# Antibody Mutations Against a Clostridium Carrier Domain

The most distinctive residue of our site is a serine at the start of a helix, just after an aspartate. In carrier domains, a serine in this motif typically bears the phosphopantetheine arm. Our target is a carrier domain-containing protein from an unclassified Clostridium, possibly just one domain of it, and our binder is an antibody Fv.

Target: MEKDAKGKVMETTQDKVVKMIMEAMDSEISENEIREDTNLFEDLEIDSVTILDIVSRVEEEWEISLTDYPELLDEMETVSTFVAFLEKISGGE

Starting design: VH: QVQLVQSGAEVKKPGSSVKVSCKASGGRFELSLISWVRQAPGQGLEWMGSIILIIGFTNYAQKFQGRVTITADESTSTAYMELSSLRSEDTAVYYCARYIPPDTAHWGQGTLVTVSS VL: DIQMTQSPSSVSASVGDRVTITCRASQGVSKLFNWYQQKPGKAPKLLIYATDQLVSGVPSRFSGSGSGTDFTLTISSLQPEDFATYYCQQLSYYLTFGQGTKVEIK

The two are predicted to dock like this:
């Protein structure tokens, strides 16, 4: 767990992404079922509305526009690729 | 203001295809889910499929898999639905609906497609 | 596929009546759940989104509730303009609609 300059526990990018996936799926999936190599489309079978919900939450949380990134579909393939992508373009904000 | 304007009514023969357009205005087009829903005379609403515009991801109802194709053109803010191998039971009003997170669905005016021999 | 079963299929009611429409999913769905009103010859109109959120401009006599498999639309005091067909829709899996409930004048 990461901590801020005052020693408080911070949510990591992966923690936020996993939480958003679980919330978008109405907690029908446990945290243990979501691993770094989990494929969002094939393993979790997330449908179109849920994917849009996740994208919307990400844009609000990080205050970014994902329309600038034509590679987005490929970067959302797994949890780890998506997390790495978000950290790359936003620095965690 | 969010508005969806669909192409005009069509009369088709069995075995042919139809392509209905849905031009969107207002809001961020790319942050939309565009869904296609049909309604046969005297019947309920039937979801056909959708596209998530920002990633270009499509999803189709099992009933229409292989016959429906949903696409979009971001430069014209227009979505399309093409239904092939038409039959008389495909006679319906076809709606596009735009879902903009977090909260709203906006509907086009509907396009009557009549399939007759 | 998730089946959405609305009850009743139709209701005959008078102005001022309380009308309750229920929708049951064949398996649990999220709170991404909508209610629509449709009048003959018109596109459906969104009334309630996210289970219980009233669309701006929709009268407060409409309310929604529910979770899991059971969802309810309530019209607390039916008005002449409320005679229409109502549809539920779940948005978790395949955006499935209920079959509709026709509210008719008694």

All structures and binding outcomes here are predictions drawn from modelled interfaces, not measurements. Numbering runs sequentially along each chain. Each variant is built on and compared with the baseline, the best design so far. The starting design has no reliable placement on the target, so its contacts are unknown.

## Heavy-chain E30I

We begin in CDR-H1, replacing an acidic glutamate with a branched hydrocarbon. E30I seems to hurt predicted binding. The variant has no dependable pose either, so contacts cannot tell us why, and we keep the starting design.

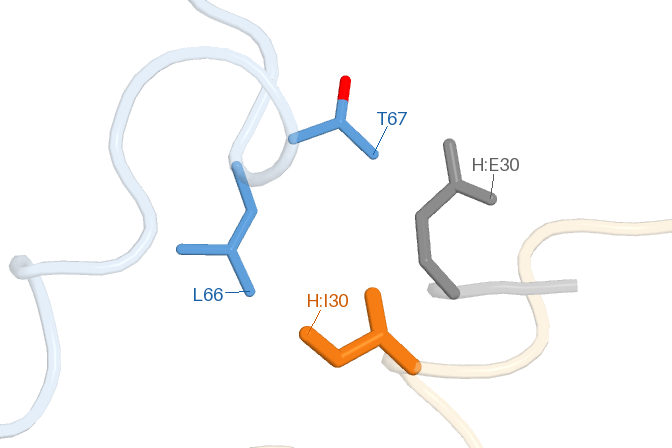
Heavy-chain E30I near target L66 and T67, with the old side chain gray, the new one orange and the target's residues blue. In every panel, a dashed line is a polar contact in that particular model; some don't hold up in repeat predictions, and the text doesn't count them.

## Heavy-chain P101M

This mutation trades a rigid proline in CDR-H3 for a flexible methionine. When it comes to P101M, predicted binding gets worse. The loop probably gains freedom, but without a settled pose we cannot confirm a cause. The baseline stays.

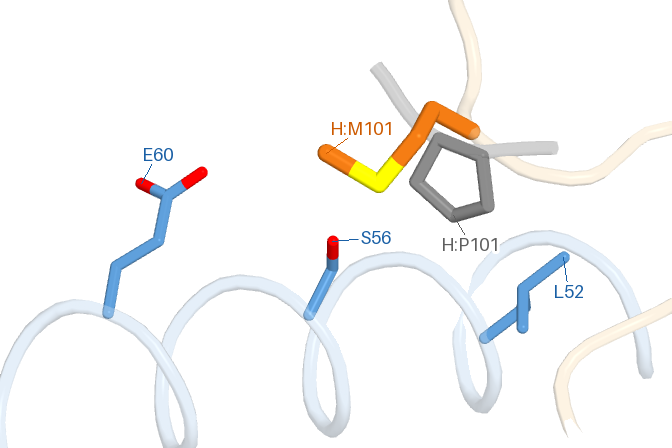
Heavy-chain P101M with target L52, S56 and E60.

## Light-chain L91R

Here a leucine in CDR-L3 becomes a positively charged arginine. Introduced into this binder, L91R is a predicted setback. The target is rich in acidic residues, yet this added charge yields no credible docking, and we drop it.

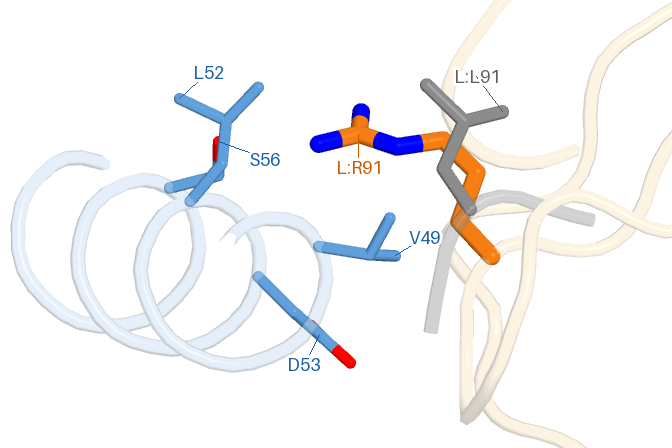
Light-chain L91R near target V49, L52, D53 and S56, with the old binder laid onto the new pose.

## Heavy-chain R28N/L33H/I52V and light-chain L32N

This variant removes a charge from CDR-H1, makes leucines in CDR-H1 and CDR-L1 polar, and shortens an isoleucine in CDR-H2. The set seems to weaken modelled binding. Placement remains uncertain, no single mutation can be blamed, and none is kept.

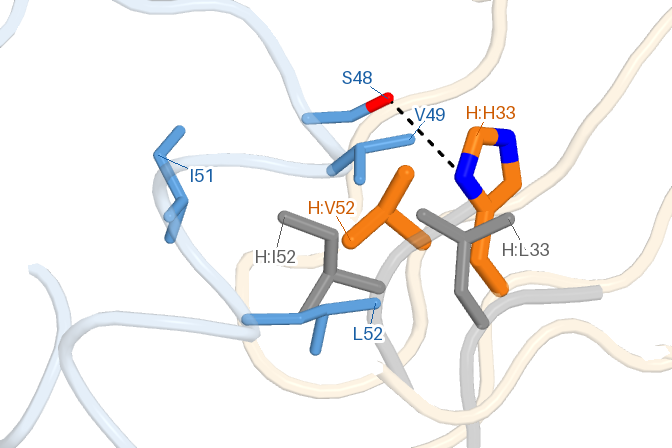
Heavy-chain L33H/I52V with target S48, V49, I51 and L52.

## Heavy-chain S32Y

A small serine in CDR-H1 gives way to a bulky aromatic ring. With S32Y, computed binding gets worse. There is still no trustworthy interface to interpret, and the starting design remains our baseline.

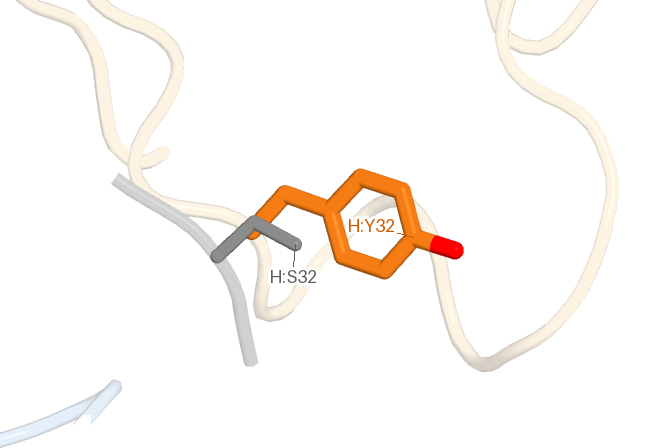
Heavy-chain S32Y, with the old binder laid onto the new pose and no target residue close enough to draw.

## Heavy-chain I52L/P102R and light-chain S30K/K31L

These mutations move a side-chain branch in CDR-H2, put arginine in CDR-H3, and shift a lysine one place along CDR-L1, leaving leucine behind. Together they are a predicted improvement and become the baseline.

We now have a credible pose. Heavy-chain L52 rests against target S48, our motif serine, and target L52. Heavy-chain R102 hydrogen-bonds to target S56 and forms a salt bridge with E60, although the target's positive R57 is close. Light-chain K30 and L31 only graze target E45 and E28, respectively. Nonpolar packing combined with charge pairing plausibly settles the binder, but we cannot divide the credit.

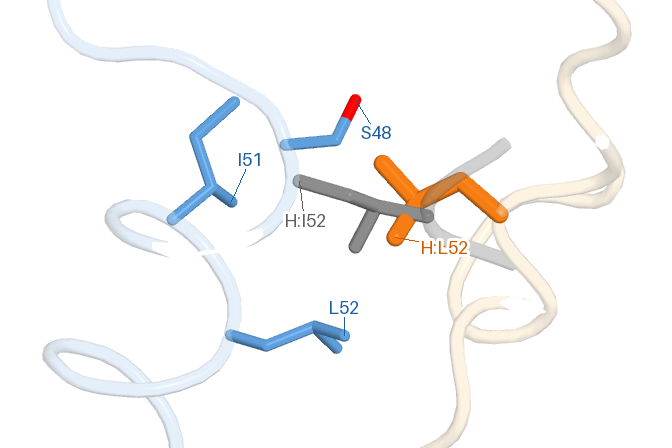
Heavy-chain I52L with target S48, I51 and L52.

## Heavy-chain S32M/I55Y and light-chain L31N/A50N

In the baseline, heavy-chain S32 brushes target L52, and heavy-chain I55 lies against target L73. Light-chain L31 grazes target E28, while light-chain A50, in CDR-L2, has no steady partner. This combination seems to hurt predicted binding badly. The pose is no longer dependable. Tyrosine's hydroxyl may suit the nonpolar surface around target L73 poorly, but any of the mutations could be responsible, and all are dropped.

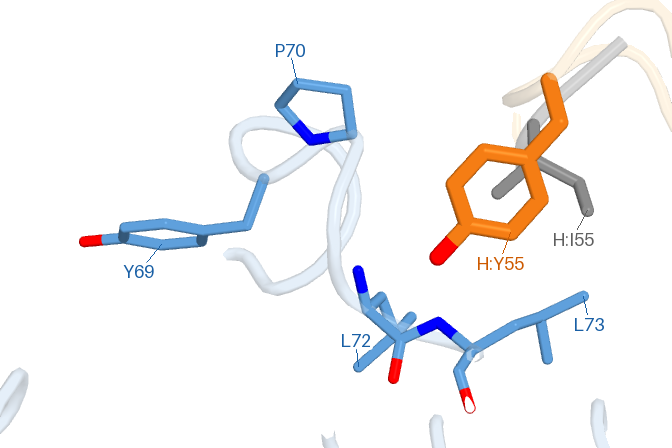
Heavy-chain I55Y near target Y69, P70, L72 and L73, with the variant laid onto the earlier design's pose.

## Heavy-chain L31F

Heavy-chain L31, in CDR-H1, leans on target E59. When it becomes phenylalanine, predicted binding gets worse. The ring reaches target L52, V55 and S56 as well as E59, so the contacts do not explain the loss. Touching more of the target does not guarantee a better fit, and we keep leucine.

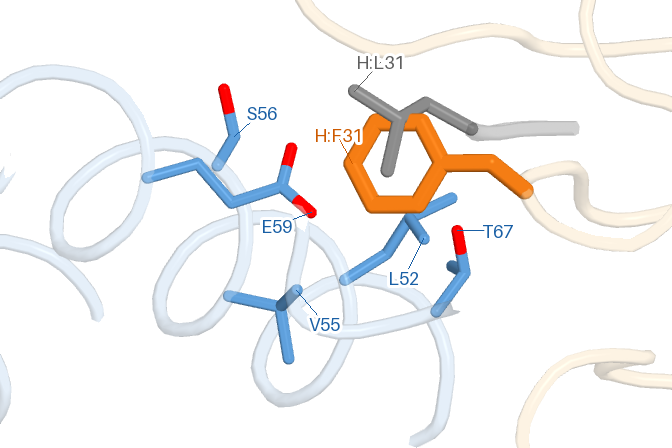
Heavy-chain L31F with target L52, V55, S56, E59 and T67.

## Heavy-chain L33V/L52M and light-chain L32F/A50S

Heavy-chain L33 and L52 both meet target S48, and the latter also touches target L52. Light-chain L32 sits against target V49, and light-chain A50 makes no lasting contact. Introduced together, these mutations are a large predicted setback, with no reliable docking. The leucine replacements are all hydrophobic, which suggests that shape matters around the start of this target helix. The baseline stays.

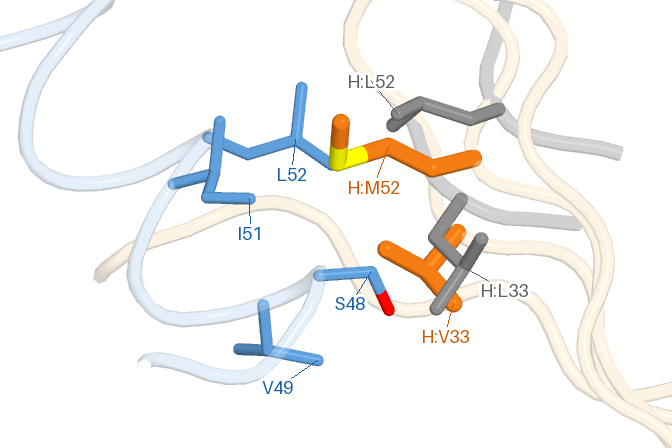
Heavy-chain L33V/L52M with target S48, V49, I51 and L52.

## Heavy-chain Y99I

Heavy-chain Y99, in CDR-H3, covers target V49 and L52 and hydrogen-bonds to D53. Y99I seems not to matter much for predicted binding. Isoleucine only skims target L52, while heavy-chain R102 gains contact with target D53, perhaps compensating. The tyrosine's hydrogen bond appears dispensable, but with no clear gain we retain Y99.

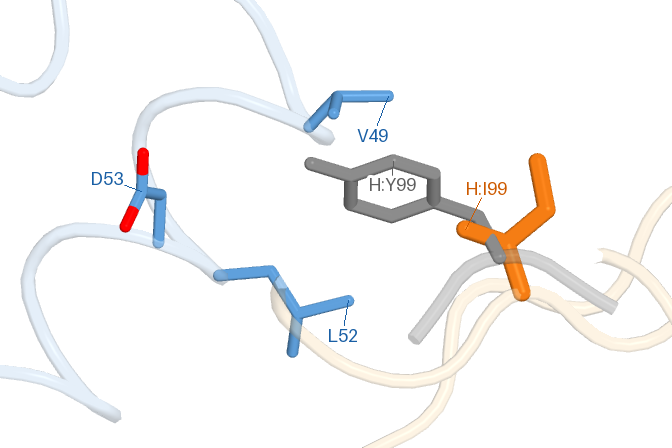
Heavy-chain Y99I with target V49, L52 and D53.

## Heavy-chain L52A/R102Q and light-chain L32F/S92D

Heavy-chain L52 contacts target S48 and L52, and heavy-chain R102 bonds with target S56 and E60, near R57. Light-chain L32 meets target V49, and light-chain S92 grazes target D47. With this set, predicted binding gets far worse and the placement becomes uncertain. Alanine offers less packing, glutamine cannot form a salt bridge, and the new aspartate may repel target D47. Each is a plausible cause, and we keep none of the set.

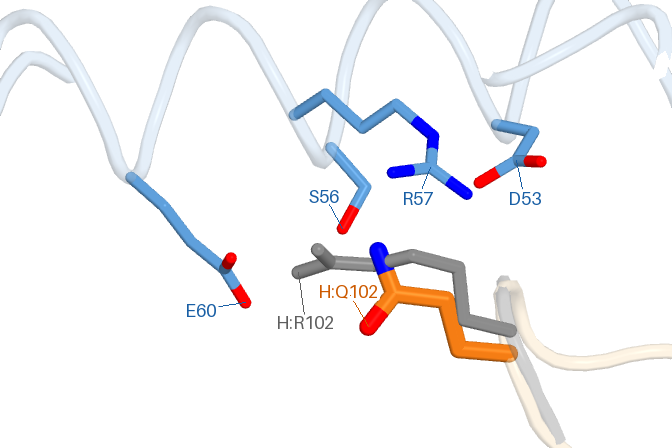
Heavy-chain R102Q with target D53, S56, R57 and E60.

## Heavy-chain P101M on the current baseline

Heavy-chain P101 now lies against target L52 and S56. Introduced into this binder, P101M is a predicted improvement, and we carry it forward.

Methionine itself hardly touches target L52. Elsewhere, heavy-chain R102 gains a salt bridge with target D26 and a hydrogen bond to the A24 backbone, and heavy-chain F57 reaches target L73. Heavy-chain L52 and Y99 lose target L52, and heavy-chain I54 loses target T67. The benefit may come from letting the loop rearrange. Since the same mutation fared worse in the starting design, its value evidently depends on context.

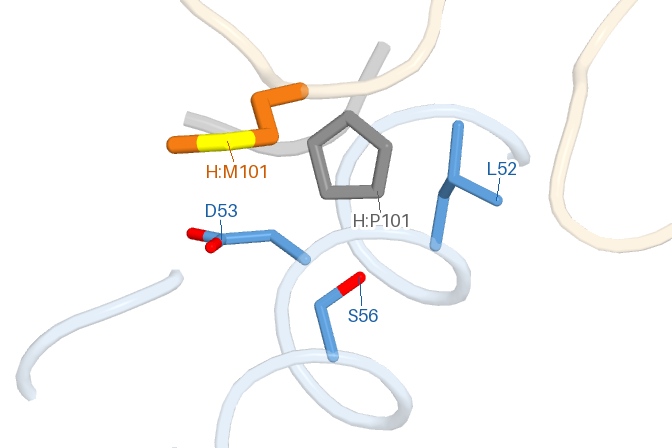
Heavy-chain P101M with target L52, D53 and S56.

## Heavy-chain L31K/S32E/L33V/L52Q

In this baseline, heavy-chain L31 touches target L52, which heavy-chain S32 also brushes. Heavy-chain L33 meets target S48, and heavy-chain L52 meets target S48 and I51. These mutations seem to hurt modelled binding severely, leaving no convincing pose. Charged and polar groups probably pay a price for leaving water to face this largely nonpolar helix surface, though no mutation is isolated. The baseline stands.

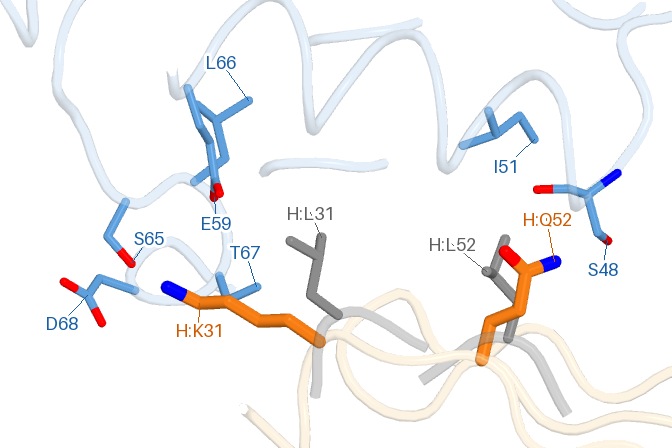
Heavy-chain L31K/L52Q near target S48, I51, E59 and T67, with the variant laid onto the earlier design's pose.

## Heavy-chain I55F

Heavy-chain I55, in CDR-H2, rests on target L73. Now, when it comes to I55F, predicted binding gets far better, giving us a new baseline.

The ring nestles among target F41, L72 and L73. Nearby, heavy-chain I54 gains target T67 and L72, and heavy-chain L52 regains target L52. Phenylalanine likely fills this hydrophobic patch more fully than isoleucine. Tyrosine, tried earlier, is similar in size but adds a hydroxyl; because it came with other mutations, that comparison is only suggestive.

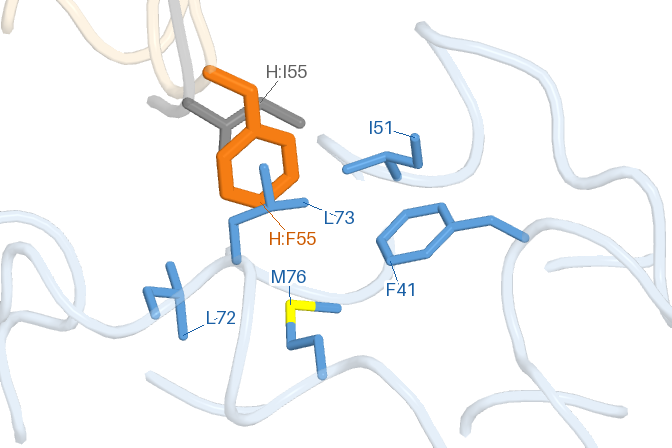
Heavy-chain I55F with target F41, I51, L72, L73 and M76.

## Light-chain K30I

Light-chain K30 hydrogen-bonds to the backbone of target L44 and E45. Introduced here, K30I is a predicted setback. Isoleucine finds no steady partner. Heavy-chain R102 picks up target A24 but loses a salt bridge with D53, while heavy-chain L52 loses target I51 and light-chain L31 loses target D26. This target loop probably favors a long hydrogen-bond donor, so we keep lysine.

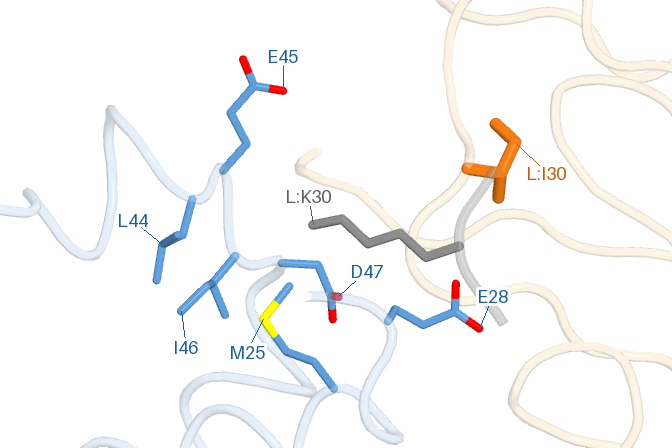
Light-chain K30I with target E28, L44, E45 and D47.

## Heavy-chain I100E/M101P and light-chain L32K/L91F

Heavy-chain I100 and M101 only graze target L52 and V49, respectively. Light-chain L32 sits against target V49, and light-chain L91 skims target D47 and V49. This combination seems to help predicted binding and becomes the baseline.

Light-chain K32 forms salt bridges with target D26 and D53 and hydrogen-bonds to the A24 backbone, while lying along V49 and T50. Lysine thus preserves nonpolar contact and adds a complementary charge. Light-chain F91 also meets target V49. The restored heavy-chain P101 covers target L52 and S56, and heavy-chain E100 has no steady contact. Heavy-chain R102 leaves the target's A24 backbone for E60 and R57, and heavy-chain F55 trades target F41 for I51. The lysine is an appealing explanation, but it is never tested alone.

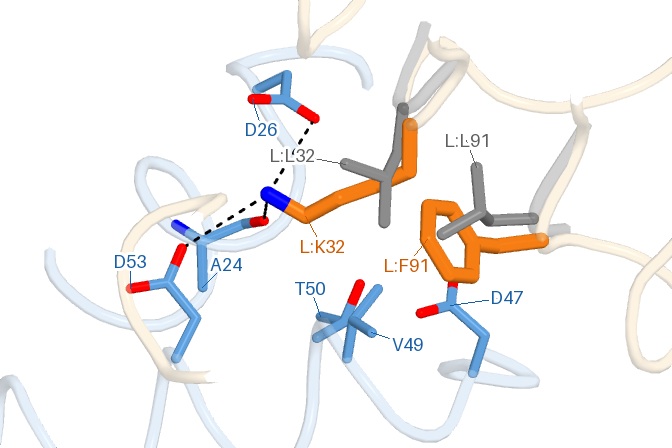
Light-chain L32K/L91F with target A24, D26, D47, V49, T50 and D53.

## Heavy-chain P101T

Heavy-chain P101 again rests on target L52 and S56. With P101T, computed binding gets far worse, and we keep proline. Threonine merely brushes target V49. Heavy-chain R102 exchanges target E60 and R57 for D26, while heavy-chain F55 regains target F41.

Methionine also gives up proline's packing yet helps in one background, so lost packing cannot be the whole story. Threonine's polar, branched side chain may suit this loop poorly, or the present neighbors may depend on proline's rigidity.

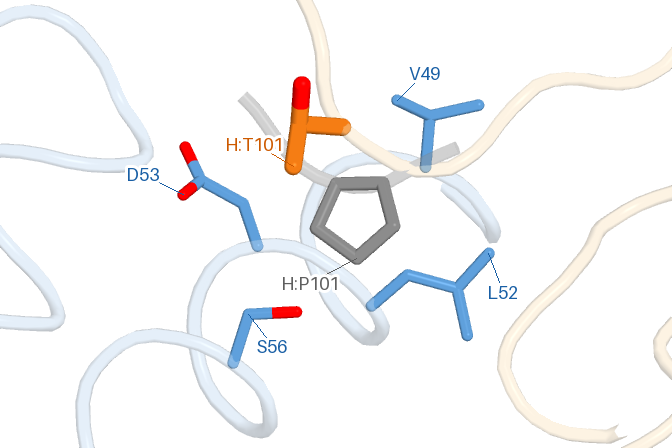
Heavy-chain P101T with target V49, L52, D53 and S56.

## The resulting design

The best design carries heavy-chain I52L/I55F/I100E/P102R and light-chain S30K/K31L/L32K/L91F. It has a confidently modelled interface and is predicted to bind far better than the start.

Final design: VH: QVQLVQSGAEVKKPGSSVKVSCKASGGRFELSLISWVRQAPGQGLEWMGSILLIFGFTNYAQKFQGRVTITADESTSTAYMELSSLRSEDTAVYYCARYEPRDTAHWGQGTLVTVSS VL: DIQMTQSPSSVSASVGDRVTITCRASQGVKLKFNWYQQKPGKAPKLLIYATDQLVSGVPSRFSGSGSGTDFTLTISSLQPEDFATYYCQQFSYYLTFGQGTKVEIK

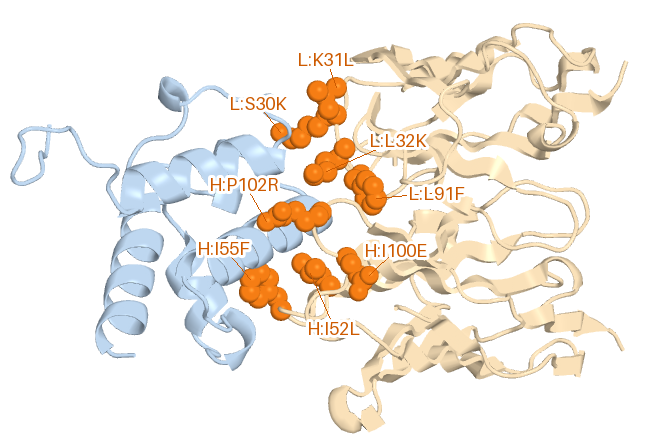
The whole final complex, with the target pale blue, the binder pale orange and side chains that differ from the start as orange spheres.

## What the target wants from a binder

The predictions favor a nonpolar center. Heavy-chain F55 is the best-supported choice, an aromatic ring against target I51, L72 and L73, flanked by heavy-chain I54 and F57. Heavy-chain L33 and L52 cover target S48, light-chain F91 and heavy-chain Y99 meet target V49, and heavy-chain P101 lies on target L52 and S56.

Around that center, they favor long, positive side chains. Light-chain K32 pairs with target D26 and D53, heavy-chain R102 with target D53 and E60, and heavy-chain R28 with target E59. Light-chain K30 donates a hydrogen bond to the target's L44 backbone, and is the only one of these tested by a single mutation.

The predictions discourage phenylalanine at heavy-chain 31, threonine at heavy-chain 101 and isoleucine at light-chain 30. Less directly, they argue against shrinking heavy-chain L33 and L52 or making them polar. Added charge needs a suitable partner, as arginine at light-chain 91 does not help the starting design. Heavy-chain D103 still sits near the like-charged target D26 and D53, and whether replacing it would help remains untested.